# Refining a minibinder against integration host factor subunit beta

The target is the beta subunit of integration host factor, a bacterial protein that binds and bends DNA.

Target sequence: MPPRRLKRRQRPLRARRSDMAKPQVVSTDMIIRIAELTGLHQYEVRLVLVSMIQCMMNDLALGKTVHFLSLGKFWLKHVPARKGFNPYRRIPANYPEGFVPKFTWGRRAYEFIRSETRKHLLGQPAPTAR

The site spans a hydrophobic helical surface (I34, L37, V48, L49, M52), bordered by T38, L40 and acidic E44. It continues across F68, L69, S70 and L71 to another helical patch at R108, A109 and F112. The binder is a helical protein of 85 residues.

Starting binder: DHYSLERGKRAILAVLVVLYVGMSFDETAQKFLKEAIKVVHESKSKKEMADKLLKLIEEMKKQVGDDLKEGVEILRQTVEMVKNS

Backbone model:
């Protein structure tokens, strides 16, 4: 499979309505593969995955850190209120206190991705002592 | 009965979806998760399914790293709930 989009050479128009709506919550290819692997219907797989994402986002919105198994964790970075000034527009630039969602990969998931991308994208063997 | 078995299969398969997404990057875990799926589909009773899955889970616990043991425990607890339902 190509490393990028399948239809890179031609797009009907840049004004496609769906440009802003892609991709879905979970890619159709992944849903199909999981459904085939498990024997669940595609709509059952989609429901499980969408519900999981909704629960995770709701917990984050309540200020919780969400550990997703060994894949990684979702957490909030506190950003304090900051005063600034936009001299160009002569508007006080008050940046309110807030929280920025962050994701930190689990160590082994991180190393897996690095190892596999070197092998598949660069043709290098899995690192041993990198 | 058949309804109880089917509900149990669906519950376990739903958990396996989540575990596959979260830990199938590990080759050993992927192998065990695929075998668990096979056991679910091949089993003809809750007792058979639970017994086989619990054996598989004990083997899995011995072979996966500590970072994956939470996922394995989630699977074990799900199987126990199905067994006792």
């Amino acid at each position: 499979m190509p490393p990028r989009r399948l239809k890179r050479r031609q797009r009907p128009l840049r004004a496609r309505r769906s440009d802003m709506a892609k991709p879905q919550v979970v890619s159709t290819d992944m849903i199909i593969r999981i459904a085939e692997l498990t024997g669940l219907h595609q709509y059952e797989v989609r429901l499980v995955l969408v519900s999981m994402i909704q629960c995770m986002m709701n917990d984050l919105a309540l200020g919780k850190t969400v550990h997703f198994l060994s894949l990684g964790k979702f957490w909030l970075k506190h950003v304090p209120a900051r005063k600034g000034f936009n001299p160009y527009r002569r508007i006080p630039a008050n940046y309110p206190e807030g929280f920025v969602p962050k994701f930190t990969w689990g160590r082994r998931a991180y190393e897996f991705i690095r190892s596999e991308t070197r092998k598949h994208l660069l043709g290098q063997p899995a690192p041993t002592a990198r | 009965d058949h309804y109880s078995l089917e509900r149990g299969k669906r519950a376990i398969l739903a958990v396996l979806v989540v575990l596959y997404v979260g830990m199938s990057f590990d080759e050993t875990a992927q192998k065990f998760l695929k075998e668990a799926i096979k056991v679910v589909h091949e089993s003809k009773s809750k007792k058979e399914m639970a017994d086989k899955l619990l054996k598989l889970i004990e083997e899995m616990k011995k072979q996966v790293g500590d970072d994956l043991k939470e996922g394995v425990e989630i699977l074990r607890q799900t199987v126990e709930m199905v067994k006792n339902s």

All structures here are computed rather than measured, so read every effect on binding as a prediction. Each variant makes one swap in the current lead, the best design so far, and is compared with it.

## 1. I74→E

Modeling suggests that with I74→E, in helix 4, the binder loses affinity. Isoleucine only grazes target L69, yet with glutamate no reliable pose emerges. A charge may be poorly tolerated in this hydrophobic spot, or may unsettle the binder's own fold.

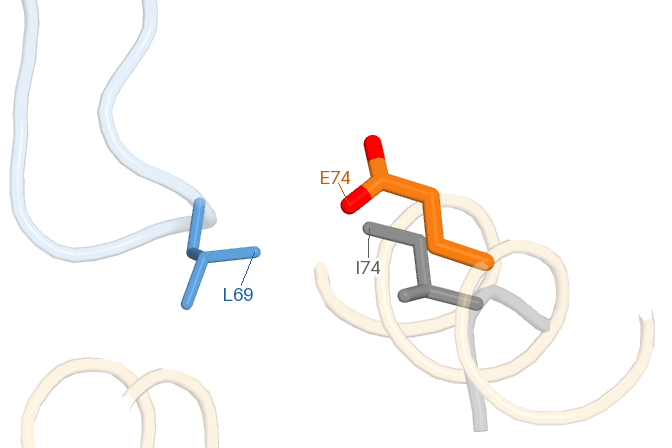
I74→E beside target L69, with the old side chain gray, the new one orange and target residues blue. Only one of the repeated predictions is pictured each time, with dashes for its possible hydrogen bonds; the text follows the consensus of the predictions, so the two can differ.

## 2. H41→Q

The predicted effect of H41→Q, in helix 2 of the binder, is to leave binding about as it is. Histidine hydrogen-bonds to the backbone of target T38, and glutamine does the same. Both have a side-chain NH to donate, which probably makes them interchangeable here. The lead keeps histidine.

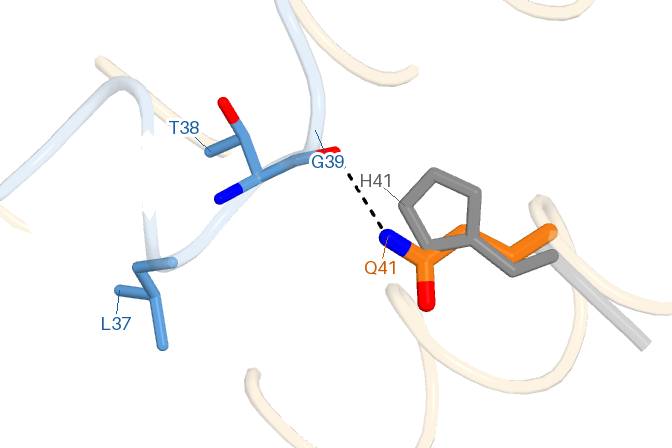
H41→Q with target L37, T38 and G39.

## 3. R10→E

Relative to the current lead, R10→E in helix 1 scarcely alters the modeled association. Arginine forms a salt bridge with target E44, whereas glutamate puts a like charge next to it. The contacts do not explain this tolerance, though it suggests the bridge is dispensable. Arginine stays.

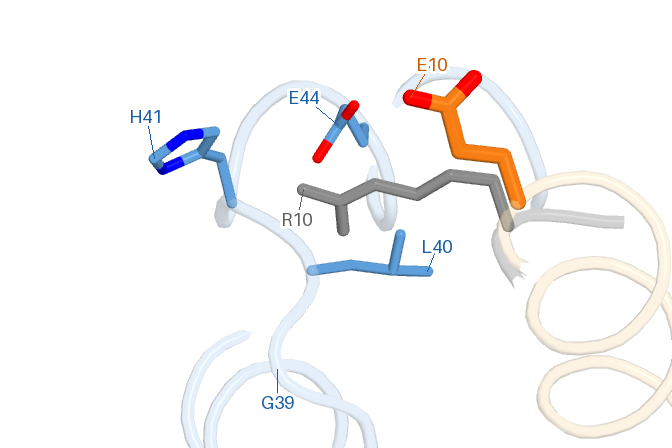
R10→E with target G39, L40, H41 and E44.

## 4. K34→Q

With K34→Q, in helix 2, the interaction is expected to be essentially unaffected. Lysine rests against target L37, while glutamine finds no lasting partner. Elsewhere, binder G22 gains a backbone hydrogen bond with target L71. The changes may offset each other, or both may be minor. The swap is not kept.

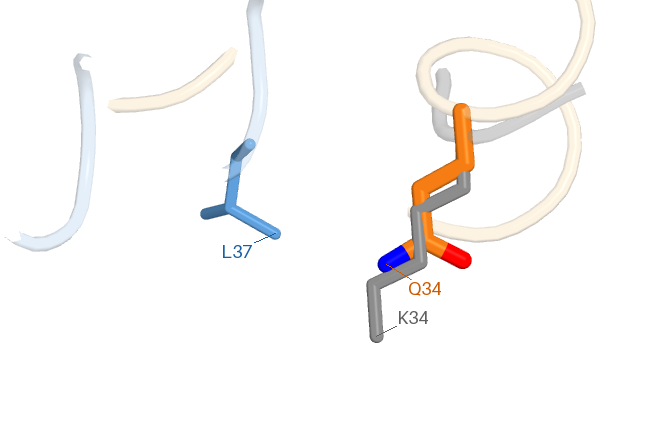
K34→Q beside target L37.

## 5. L68→N

The swap L68→N, in helix 4, is predicted to stabilize binding. Leucine merely brushes target S70 and R108. Asparagine nestles against S70 and hydrogen-bonds to both its backbone and its side chain, although binder D67 stops packing against target R108. A small amide seems to suit this polar spot, offering bonds that leucine's side chain cannot make. This variant becomes the current lead.

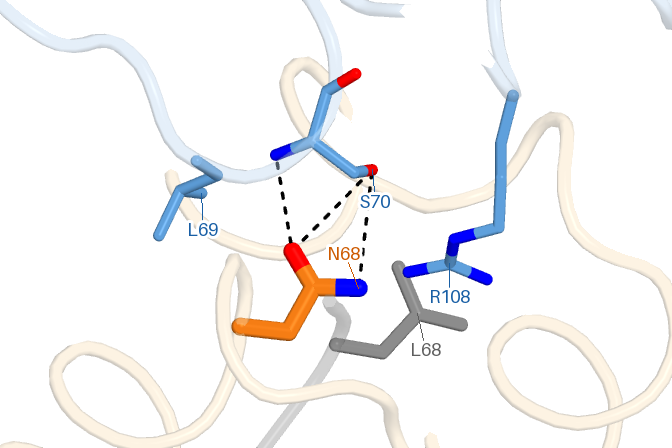
L68→N with target L69, S70 and R108.

## 6. V17→L

Modeling suggests that V17→L, in helix 1, costs the binder a great deal of affinity. Valine sits among target I34, V48 and L49, and with leucine the complex has no dependable pose. Leucine is also hydrophobic, but it is longer and branches differently, so the likely problem is fit in a snug pocket.

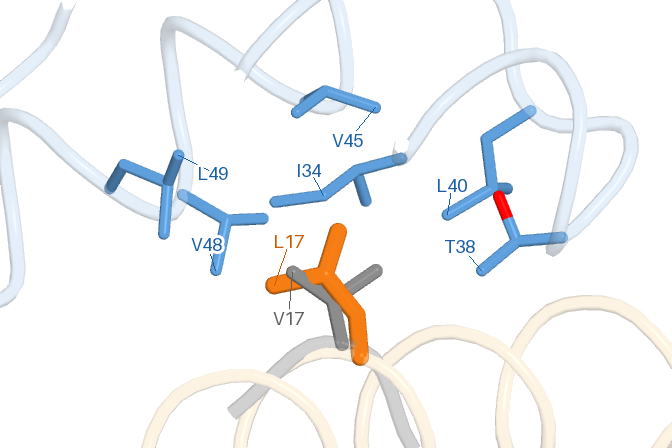
V17→L among target I34, T38, L40, V45, V48 and L49.

## 7. D67→E

What D67→E, in helix 4, does to predicted binding is very little. Aspartate touches target S70 and forms a salt bridge with target R108. The longer glutamate gives up that bridge and lies against target L69 and S70. Binder F25 also reaches target L71, while binder N68 loses a hydrogen bond to S70. The trade appears even, and aspartate remains.

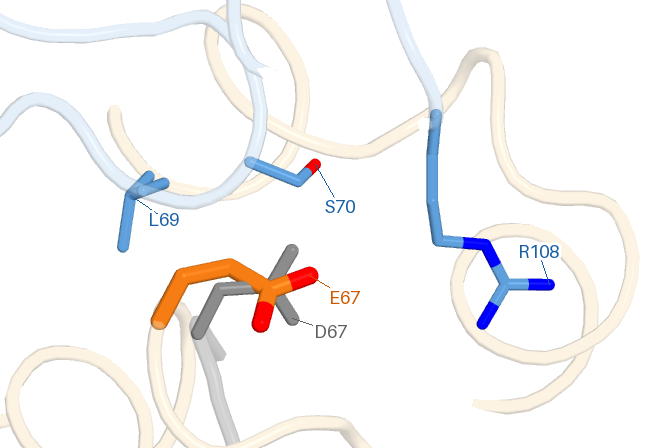
D67→E with target L69, S70 and R108.

## 8. H41→L

Compared with the current lead, the binder swap H41→L greatly weakens the modeled association. No credible pose remains. Unlike histidine and glutamine, leucine cannot donate a side-chain hydrogen bond to the backbone of target T38, which suggests that this bond is an important anchor.

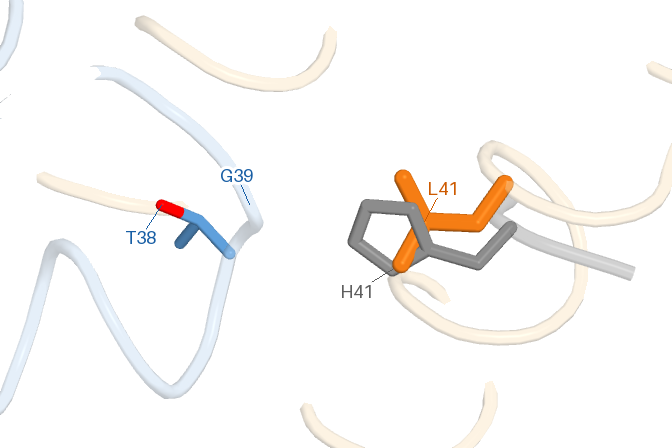
H41→L beside target T38 and G39.

## 9. G22→Q

Under G22→Q, in helix 1, the interaction is predicted to be disfavored. Glycine's backbone hydrogen-bonds to target S70. Glutamine instead makes a backbone bond with target L71 and presses against F68 and L69. Meanwhile, binder V18 and V21 lose contact with target F68, and binder L19 with target L69. The added side chain seems to displace its neighbors, so the lead keeps glycine.

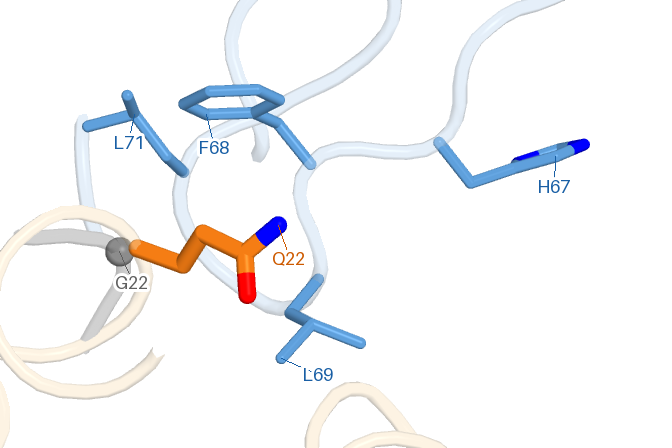
G22→Q with target H67, F68, L69 and L71.

## 10. M23→Y

For M23→Y, in helix 1, the computed verdict is destabilizing for binding. Tyrosine lies against target L69 and S70, which methionine only skims, and binder F25 gains contact with target L71. However, binder V17 pulls away from target V48 and L49, and binder G22 loses its bond to S70. The ring may shift the helix, buying local contact at the expense of deeper packing. Methionine stays.

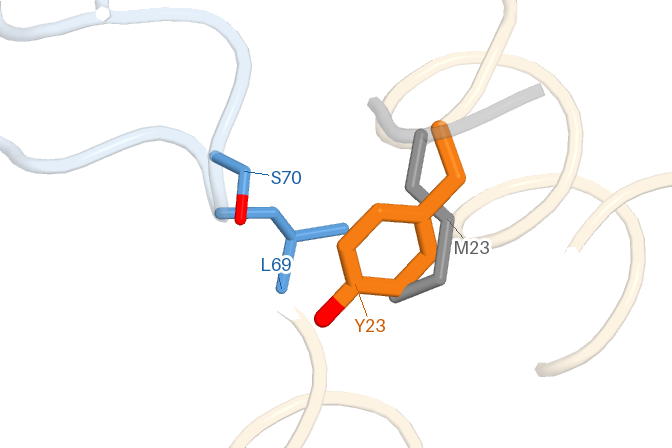
M23→Y beside target L69 and S70.

## 11. H41→E

Modeling suggests that with H41→E the binder loses much of its affinity. As with leucine, no reliable pose is found. Glutamate is shaped like the tolerated glutamine, but its charged side chain has no hydrogen to donate to the backbone carbonyl of target T38. All three swaps here point to a need for a donor, beyond mere polarity.

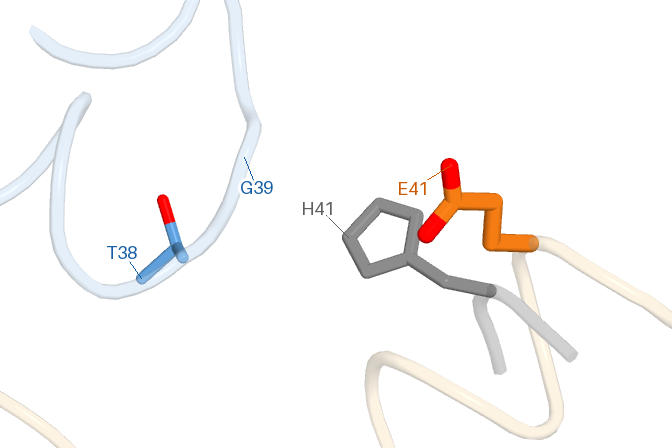
H41→E beside target T38 and G39.

## 12. R10→Q

The expected effect of R10→Q is to weaken binding. The salt bridge with target E44 dwindles to a faint touch. Binder V17 gains contact with target T38, but binder V18 leaves target F68 and binder K34 leaves target L37. Since glutamate was tolerated here, the missing bridge alone cannot explain the result, and the wider shift in packing may matter more. Arginine is retained.

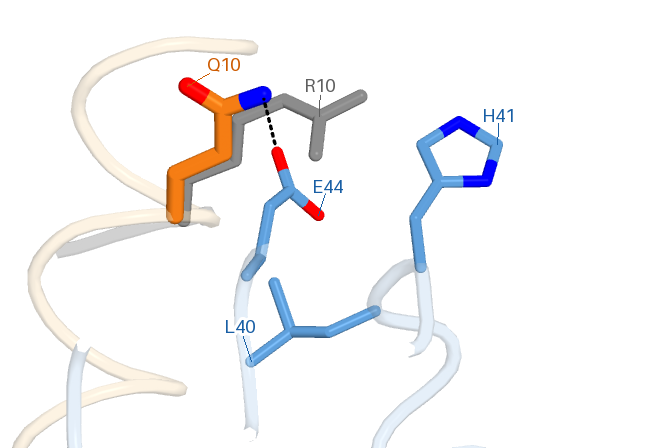
R10→Q with target L40, H41 and E44.

## 13. A14→K

Relative to the current lead, A14→K in helix 1 strengthens the predicted association. Alanine hardly reaches target L40 and V48, whereas lysine lies against E44 and V48. Binder F25 also picks up target L71. Lysine's long hydrocarbon stem probably covers surface that alanine leaves open. Its charge may suit the nearby acid, though no salt bridge is seen. The swap joins L68→N in the new lead.

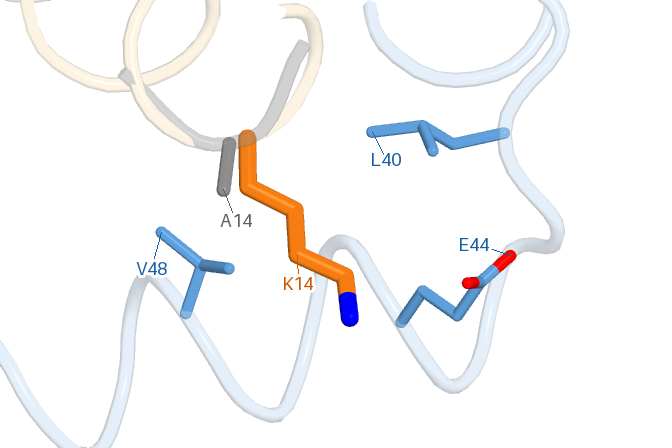
A14→K with target L40, E44 and V48.

## 14. R7→I

With R7→I, in helix 1, modeled binding is largely unaffected. Neither side chain keeps in contact with the target, which probably explains the tolerance. Binder V17 loses its contact with target L49 at no evident cost. The lead is unchanged.

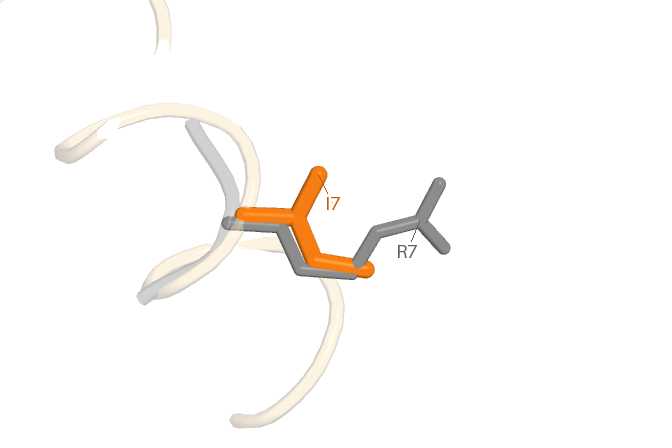
R7→I, with no target residue close enough to be drawn.

## 15. F25→E

The swap F25→E, in the loop after helix 1, is predicted to be strongly destabilizing for binding. Phenylalanine nests among target S70, L71, R108, A109 and F112, and glutamate yields no trustworthy pose. Although R108 offers an opposite charge, this largely hydrophobic pocket seems to need the ring's broad nonpolar surface.

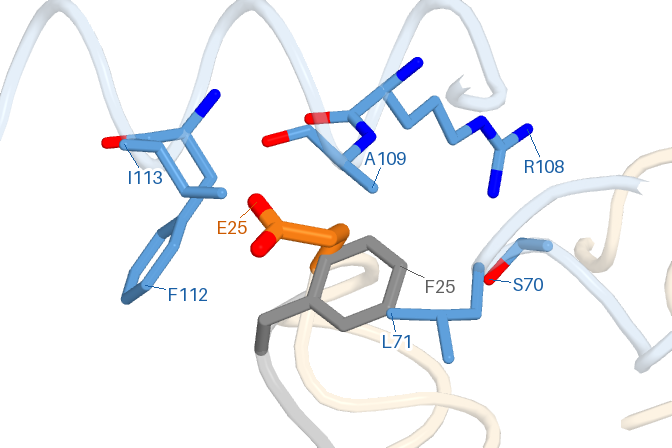
F25→E, laid onto the earlier design's pose, with target S70, L71, R108, A109, F112 and I113.

## 16. S24→G

Modeling suggests that with S24→G, in the same loop, the binder gains affinity. Neither residue has a steady target partner, so the contacts do not explain the gain. Glycine allows backbone angles that serine disfavors and might help the loop seat neighboring F25. The swap is carried forward.

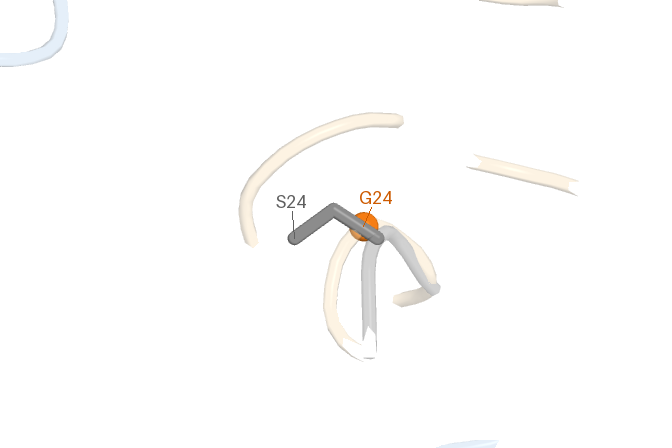
S24→G, with no target residue near enough to be shown.

## The resulting design

The best design combines L68→N, A14→K and S24→G. It is predicted to bind far better than the starting binder, and its interface is modeled with confidence.

Final binder: DHYSLERGKRAILKVLVVLYVGMGFDETAQKFLKEAIKVVHESKSKKEMADKLLKLIEEMKKQVGDDNKEGVEILRQTVEMVKNS

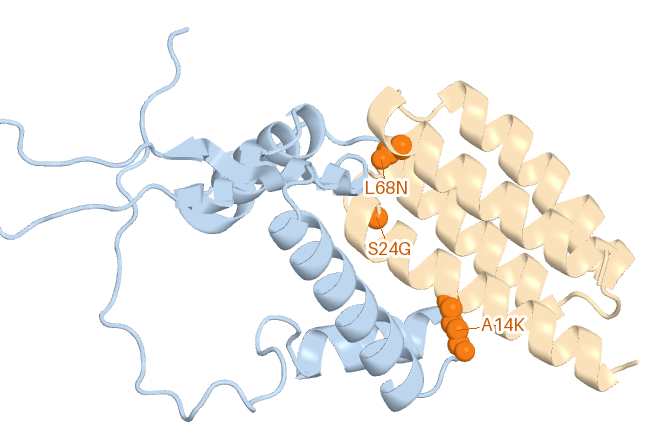
The whole final complex, with the target pale blue, the binder pale orange and the side chains that differ from the start as orange spheres.

## What this target wants from a binder

The predictions favor a closely fitted hydrophobic face on helix 1, with compact valine at binder position 17 against target I34, V48 and L49. Binder L13, V18, L19, Y20, V21 and I37 extend the packing, though none was varied. In the loop, binder F25 fills the pocket by target A109 and F112, with D26 pairing with target R108 alongside.

Among polar contacts, the models favor a hydrogen-bond donor, histidine or glutamine, at binder position 41 for the backbone of target T38. They also favor asparagine at binder position 68 for target S70, and lysine at 14 reaching over target V48. Glycine is preferred at binder positions 22 and 24. Positions 7, 34 and 67 tolerate the swaps tried, while position 10 accepts glutamate but does worse with glutamine.

The predictions argue against extra bulk at binder positions 17, 22 and 23, glutamate at 25 or 74, and a side chain that cannot donate a hydrogen bond at 41. A new contact appears worthwhile when it leaves the surrounding packing largely in place.